# Substitutions in an antibody Fv against the S1 motif domain of bS1

The target was the S1 motif domain of small ribosomal subunit protein bS1 from Rickettsia typhi.

Target sequence: GEFVDGTIFGRVKGGFTVDLSGVVAFLPGSQVDVRPIKDPTSIMNIKQPFKILSMDKKLGNIVVSRR

Starting Fv, numbered sequentially along each chain: VH: QVQLVQSGAEVKKPGASVKVSCKAFGYIDDIDLVHWVRQAPGQGLEWVGWINPESGFKNYAQKFQGRVTMTRDTSISTAYMELSRLRSDDTAVYYCARIYTWPDEDDPDGYWGQGTMVTVSS VL: DIQMTQSPSSVSASVGDRVTIACRASQSISSDLNWYQQRPGKAPQLLIYAASSLQSGVPSRFSGSGSGTDFTLTINSLQPEDFATYYCQQYADVDLTFGGGTKLEIK

The two are predicted to dock like this:
């Protein structure tokens, strides 16, 4: 439930990959904004805050929200 | 389009585990997340979690944290849900589904598997 | 989690009737709401997405309305095949939740 800075660096099926200072997280498409975004490149490669929704460091499973 | 076919019914004793499979057929590139939803007899629908079959990222409902594990095998287009330490109130039909949650690409299609009955009894 | 409250839990109606089913969210979900129909012994089927958008192949007698916290599914001129259970489901949160369901029975 904490906010961390990250950078969206890739697009995958169902959402985006986010770099959290060397650790990869998943940003589901539904969690990008409360409204649809017309140009996804507008939010890529920019340092911005994300809320951690779930984290399992041993499995490498981190899910974040941008909304 | 896409068809989701689930493994057959299971009868388990309390304390055991069950693993349900969900195999996708057709235009499987349209599937972004595989959701798991259960329904106890005569009851409503309860969301269990989702897995991204491409990447393996997952998210579980808090109620199931620590008891559910979702995995996938991309080589056979199959997602799995395993529920451990079963108890009688886990008796339910378990569905896999694609649920509309992403407005990008304007693909509203929802697909549900046929359901898998899991009965937990002594 | 966002709680979804459906009302009524059941309704008796006749073929040809107009029925409305309500769904209330515990916090604003904008228009991030699906409606499903579930016939006995079958998996749920999507009727309405994004609160008001009719899924392909769904009869026009079904309509959805609302935004924020209050939503309505309306069925005009009920047909025999419409007697089923209906669920709302929000997707504003990453943790999805369903309403408790509304069973529509023949009078």
């Amino acid at each position: 439930g904490e906010f961390v800075d990250g950078t969206i660096f890739g697009r995958v099926k169902g959402g985006f990959t986010v770099d959290l200072s060397g650790v990869v997280a998943f940003l589901p498409g539904s969690q990008v904004d409360v409204r649809p975004i017309k140009d996804p490149t507008s939010i890529m490669n920019i340092k911005q805050p994300f809320k951690i929704l779930s984290m399992d460091k041993k499995l490498g499973n981190i899910v974040v929200s941008r909304r | 389009q896409v068809q989701l076919v689930q493994s057959g019914a299971e009868v388990k004793k309390p304390g055991a585990s069950v693993k349900v499979s969900c195999k996708a057929f057709g235009y499987i590139d349209d599937i972004d997340l595989v959701h798991w939803v259960r329904q106890a007899p005569g009851q409503g629908l309860e969301w269990v979690g989702w897995i991204n079959p491409e990447s393996g990222f997952k998210n579980y409902a808090q109620k199931f944290q620590g008891r559910v594990t979702m995995t996938r095998d991309t080589s056979i287009s199959t997602a799995y849900m395993e529920l451990s330490r079963l108890r009688s109130d886990d008796t339910a039909v378990y569905y896999c589904a694609r649920i509309y949650t992403w407005p990008d690409e304007d693909d509203p299609d929802g697909y549900w598997g046929q359901g898998t009955m899991v009965t937990v009894s002594s | 989690d966002i709680q979804m409250t459906q009302s009524p839990s059941s309704v008796s109606a006749s073929v040809g009737d107009r029925v409305t089913i309500a769904c209330r969210a515990s916090q604003s979900i904008s228009s991030d709401l699906n409606w499903y129909q579930q016939r006995p012994g079958k998996a749920p089927q999507l009727l309405i997405y994004a609160a008001s958008s009719l899924q392909s192949g769904v009869p026009s007698r079904f309509s959805g309305s609302g935004s924020g916290t209050d939503f309505t599914l309306t069925i005009n001129s009920l047909q025999p095949e419409d007697f089923a259970t209906y669920y709302c489901q929000q997707y504003a949160d990453v943790d999805l939740t369903f309403g408790g369901g509304t069973k529509l029975e023949i009078k």

All structures and binding outcomes here were computed, and none was measured.

## Design 1: heavy D29F/N52T

With heavy D29F/N52T, the Fv was predicted to bind about as strongly as the starting design, which remained the template. In CDR-H2, heavy N52 had hydrogen-bonded to the backbone of target K13, whereas threonine lay against target F26. Heavy E54 lost its own bond to that backbone, and position 29 in CDR-H1 gave up a slight contact with K13. The new packing may have offset these losses.

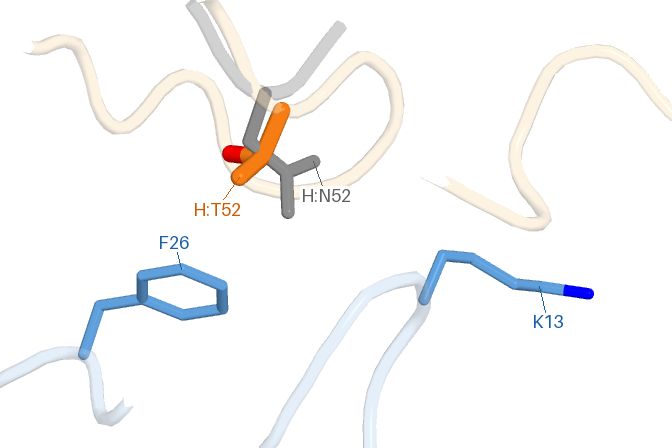
Heavy N52T beside target K13 and F26, with the old side chain gray, the new one orange and target residues blue. These views use one predicted model apiece and draw its polar contacts as dashes; the text follows the consensus of the predictions, so the two can differ.

## Design 2: heavy K58I

If heavy K58I was made, binding was expected to be comparable, so the template stood. This CDR-H2 position hydrogen-bonded to target N61 through its main chain, and the bond survived the change of side chain. Isoleucine added packing against N61, with no evident benefit.

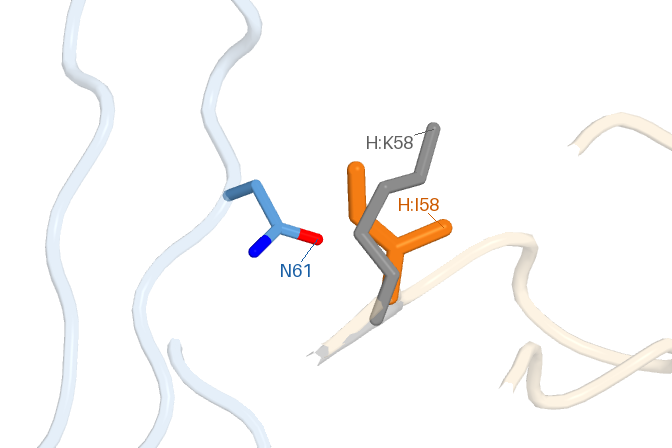
Heavy K58I beside target N61.

## Design 3: heavy I28T/I31D

Heavy I28T/I31D seemed to leave predicted affinity far lower, and was dropped. Both CDR-H1 isoleucines had only grazed target K13, and the variant could not be placed reliably on the target. Such slight contacts did not explain so large a loss. One or both isoleucines may instead have supported the shape of the loop.

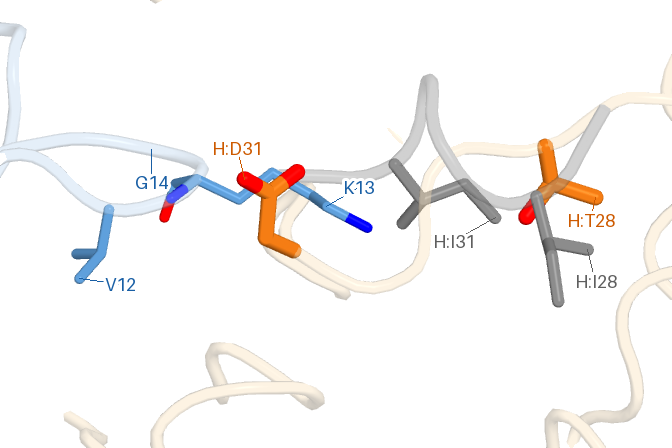
Heavy I28T/I31D laid onto the template's pose, with target V12, K13 and G14.

## Design 4: heavy N52Q

The next change was heavy N52Q, and the predicted outcome was an improvement. Glutamine kept the hydrogen bond to the backbone of target K13 and also packed against target V12 and F26, while heavy E54 gained contact with V12. The extra methylene probably let one residue supply both the bond seen with asparagine and the packing seen with threonine. This design became the template.

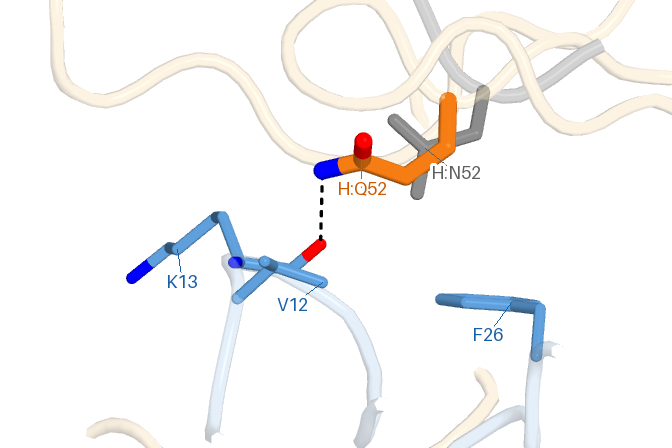
Heavy N52Q with target V12, K13 and F26.

## Design 5: heavy W50D

Set against the template, heavy W50D was far inferior in modelled binding and was discarded. The CDR-H2 tryptophan had covered target F26, P28 and V63, a hydrophobic patch on the strands. With aspartate there was no dependable model of the complex. A small, charged side chain presumably could not cover that patch and would have been costly to bury there.

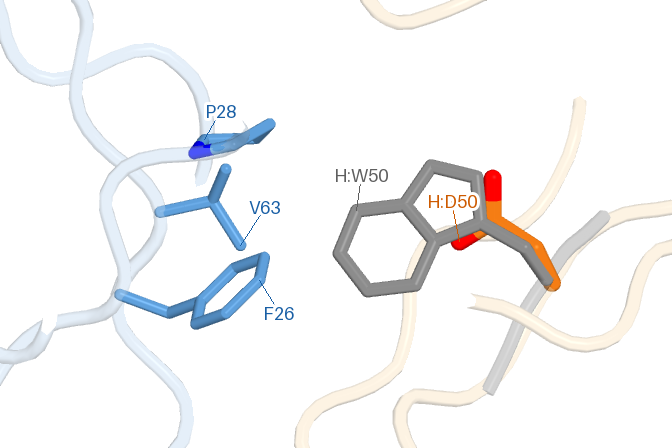
Heavy W50D laid onto the template's pose, with target F26, P28 and V63.

## Design 6: heavy I31F/Q52L

The Fv carrying heavy I31F/Q52L was predicted to bind far more weakly than the template, which was retained. Heavy Q52 had bonded to the backbone of target K13 and touched V12 and F26, while heavy I31 had brushed K13. No convincing binding mode emerged for the variant. Leucine's side chain could not make that bond, but design 1 had tolerated its loss, so leucine's shape or the bulk of phenylalanine may also have mattered.

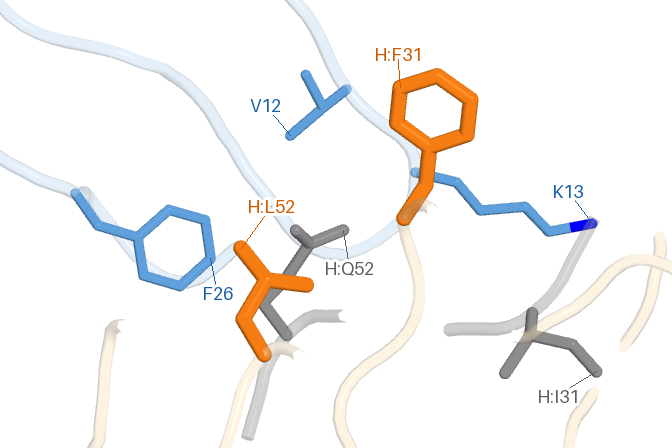
Heavy I31F/Q52L with target V12, K13 and F26.

## Design 7: heavy D30G/L33G

With heavy D30G/L33G in place, binding was expected to be much poorer, and neither substitution was kept. In the template's CDR-H1, D30 formed a salt bridge with target K13 and L33 rested on target F26. The variant's position on the target was uncertain. The glycines removed both side chains and may have loosened the loop as well, effects that this design could not separate.

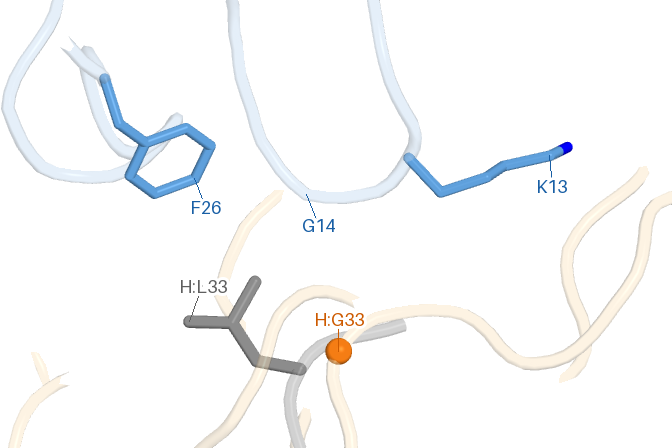
Heavy L33G with target K13, G14 and F26.

## Design 8: heavy Q52N/K58R

Heavy Q52N/K58R appeared to leave computed affinity lower, so the template was unchanged. Asparagine still bonded to the backbone of target K13 but no longer packed against V12 or F26, and heavy E54 also lost V12. Heavy R58 kept the main-chain bond to target N61. New contacts, including a salt bridge from heavy D29 to target K13, did not compensate. The result fitted a preference for glutamine at 52, although arginine may have contributed.

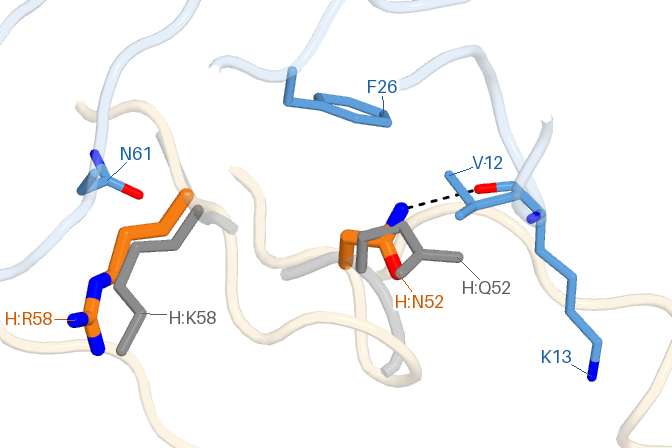
Heavy Q52N/K58R with target V12, K13, F26 and N61.

## Design 9: heavy I28T/S55L

The binder next received heavy I28T/S55L, and predicted binding improved. Position 28 had no consistent target contact before or after. In CDR-H2, L55 just reached target T17, where serine had made no lasting contact, and nearby heavy P53 and E54 gained packing against target K13. The loop may have settled more closely, though neither substitution was tested alone. Both entered the template, and the tolerance of T28 pointed to I31D as the likelier problem in design 3.

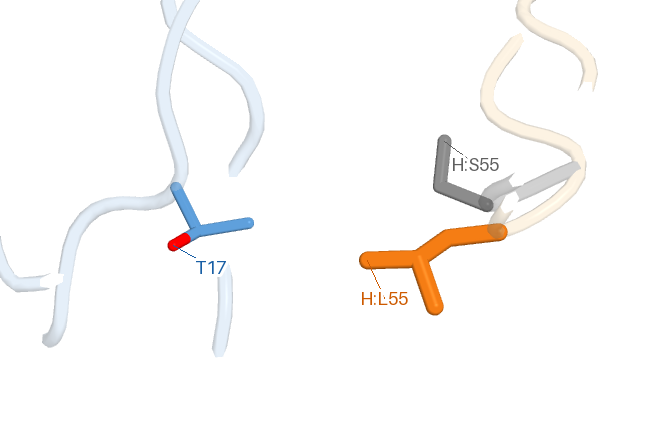
Heavy S55L beside target T17.

## Design 10: heavy D32E/F57M

Compared with the template, heavy D32E/F57M was essentially indistinguishable in predicted binding and was not adopted. Heavy D32 had skimmed target K13 and G14, while the longer glutamate formed a salt bridge with K13. Heavy M57 kept phenylalanine's contacts with target A25, F26 and N61 but exchanged V24 for G60 and I62. Heavy L55 also gained packing on target T17, V24 and F26. The extra contacts brought no clear gain, perhaps because ordering two flexible side chains carried a cost.

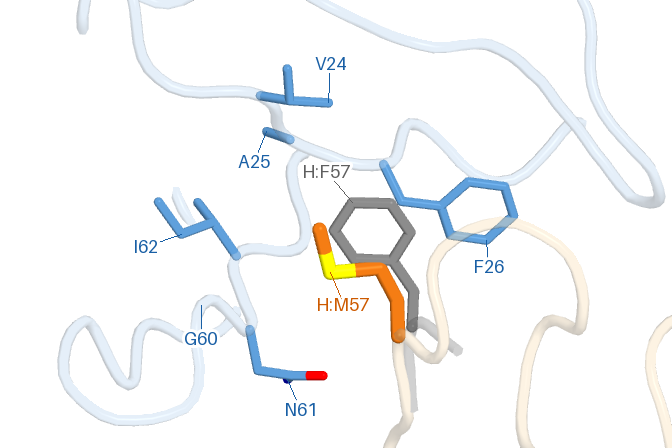
Heavy F57M with target V24, A25, F26, G60, N61 and I62.

## Design 11: heavy P53E/G56R

On evaluation, heavy P53E/G56R was predicted to bind far more weakly than the template and was set aside. Heavy P53 had packed against target K13, but glutamate found no stable partner. Arginine, like glycine before it, only grazed target N61, and light V94 gained contact with target Q31. These changes hardly accounted for the size of the decline; strain in CDR-H2 from replacing its glycine was one possibility.

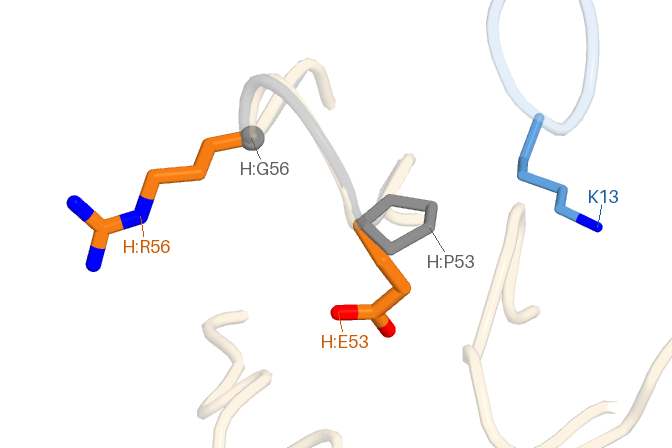
Heavy P53E/G56R with target K13.

## Design 12: heavy G56T/K58T

If heavy G56T/K58T was introduced, binding was expected to be poorer, and the template again stood. Heavy T58 added a side-chain hydrogen bond to target N61 alongside the main-chain one. However, heavy T56 lost glycine's faint contact with N61, and heavy F57 came away from target V24. Glycine can adopt backbone angles that threonine disfavors, so an altered loop may have outweighed the new bond.

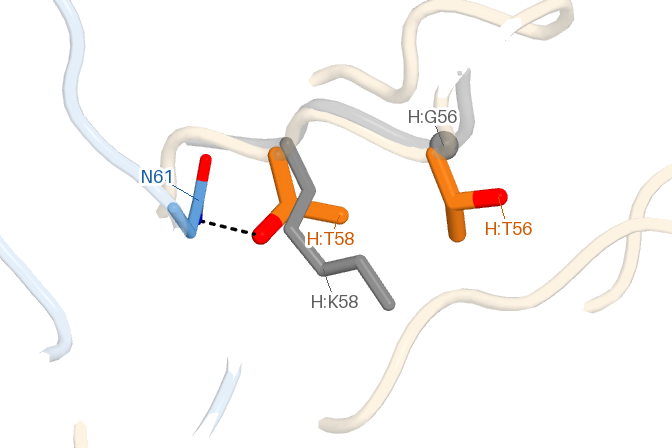
Heavy G56T/K58T beside target N61.

## Design 13: heavy P53M/K58I

Heavy P53M/K58I seemed to leave predicted affinity higher, and became the template. Isoleucine again kept the main-chain bond to target N61 and packed against it. Methionine made no persistent target contact, and both heavy 53 and E54 lost their packing on target K13. Elsewhere, heavy D32 gained packing on target G14, and light V94 on target Q31. Since K58I alone had been neutral in the starting design, the gain may have come from replacing proline, or from the pair acting in the altered loop.

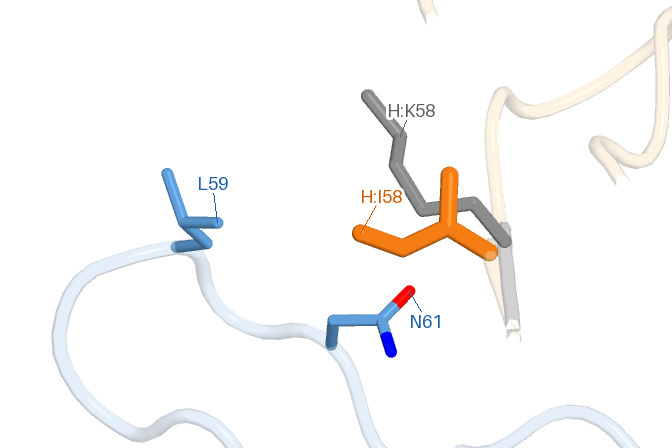
Heavy K58I with target L59 and N61.

## Design 14: light S30I

The light chain was changed by S30I, with no appreciable difference in predicted binding. In CDR-L1, serine had scarcely reached target V34, and isoleucine packed against it. The hydrophobic pairing was reasonable, but this target loop may have been too exposed to reward it. The template kept serine.

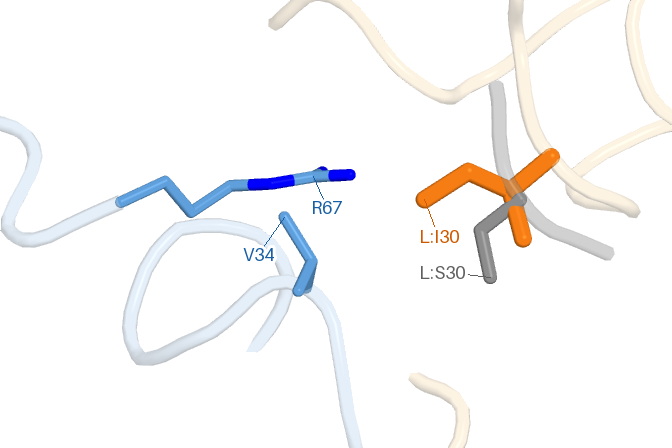
Light S30I with target V34 and R67.

## Design 15: heavy L55I/light V94T

Set against the template, heavy L55I/light V94T was inferior in computed binding and was not carried forward. Heavy L55 had lightly touched target V12 and T17, whereas isoleucine packed on V12. In CDR-L3, T94 retained valine's contacts with target Q31 and L53. The contacts offered no clear explanation, but a hydroxyl beside the hydrophobic L53, or beta branching in CDR-H2, could have been unfavorable.

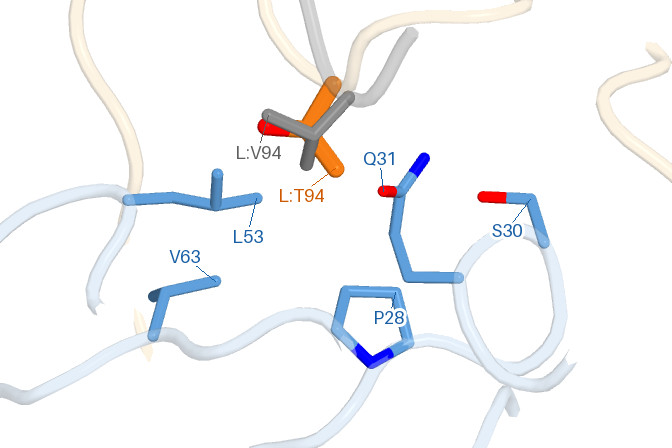
Light V94T with target P28, S30, Q31, L53 and V63.

## Design 16: heavy E54N/light D93Y

The Fv with heavy E54N/light D93Y was predicted to bind far more weakly than the template and was discarded. Heavy E54 had packed against target V12 and hydrogen-bonded to the backbone of K13; the shorter asparagine merely brushed K13. Light 93, in CDR-L3, stayed in marginal contact with target Q31. The loss at heavy 54 was the visible suspect, but both substitutions removed a negative charge, and either could have contributed.

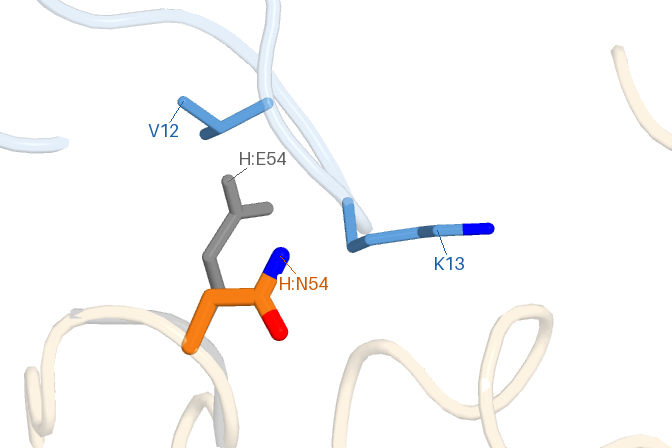
Heavy E54N with target V12 and K13.

## The final design: heavy I28T/N52Q/P53M/S55L/K58I

Design 13 was the best overall. It had a confidently modelled interface and was predicted to bind far better than the starting Fv.

Final sequence: VH: QVQLVQSGAEVKKPGASVKVSCKAFGYTDDIDLVHWVRQAPGQGLEWVGWIQMELGFINYAQKFQGRVTMTRDTSISTAYMELSRLRSDDTAVYYCARIYTWPDEDDPDGYWGQGTMVTVSS VL: DIQMTQSPSSVSASVGDRVTIACRASQSISSDLNWYQQRPGKAPQLLIYAASSLQSGVPSRFSGSGSGTDFTLTINSLQPEDFATYYCQQYADVDLTFGGGTKLEIK

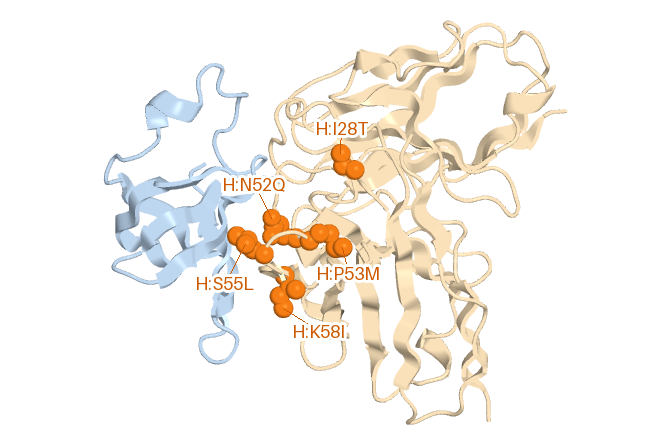
The whole final complex, with the target pale blue, the binder pale orange and side chains that differ from the start as orange spheres.

The predictions favored hydrophobic cover for the target's strands around F26. Heavy W50 spanned target F26, P28 and V63, with heavy L33 and F57 also meeting F26; methionine was tolerated at 57 alongside heavy D32E. At the target's V12 and K13 loop, they favored polar side chains long enough both to pack and to bond to the backbone, as heavy Q52 and E54 did. Glutamine at 52 was the only gain traced to a single substitution. Heavy 58 held target N61 through its main chain with every side chain tried, and heavy T28, M53, L55 and I58 were favored only as members of pairs.

Around this core, the final model paired acidic side chains with target arginines, heavy D104 with R11 and light D32 with R67. Heavy W102 lay over target G14, G15 and G29, heavy P103 met target P36, and the backbone of light A92 bonded to target Q31 and R67, although none of these positions was varied. Light V94 supplied nonpolar contact with target L53.

The predictions most clearly disfavored aspartate at heavy 50. Paired substitutions also argued, less directly, against replacing heavy I31 or G56, stripping CDR-H1 side chains to glycine, shortening heavy E54 or making light V94 polar. An added contact alone was often not enough to improve predicted binding.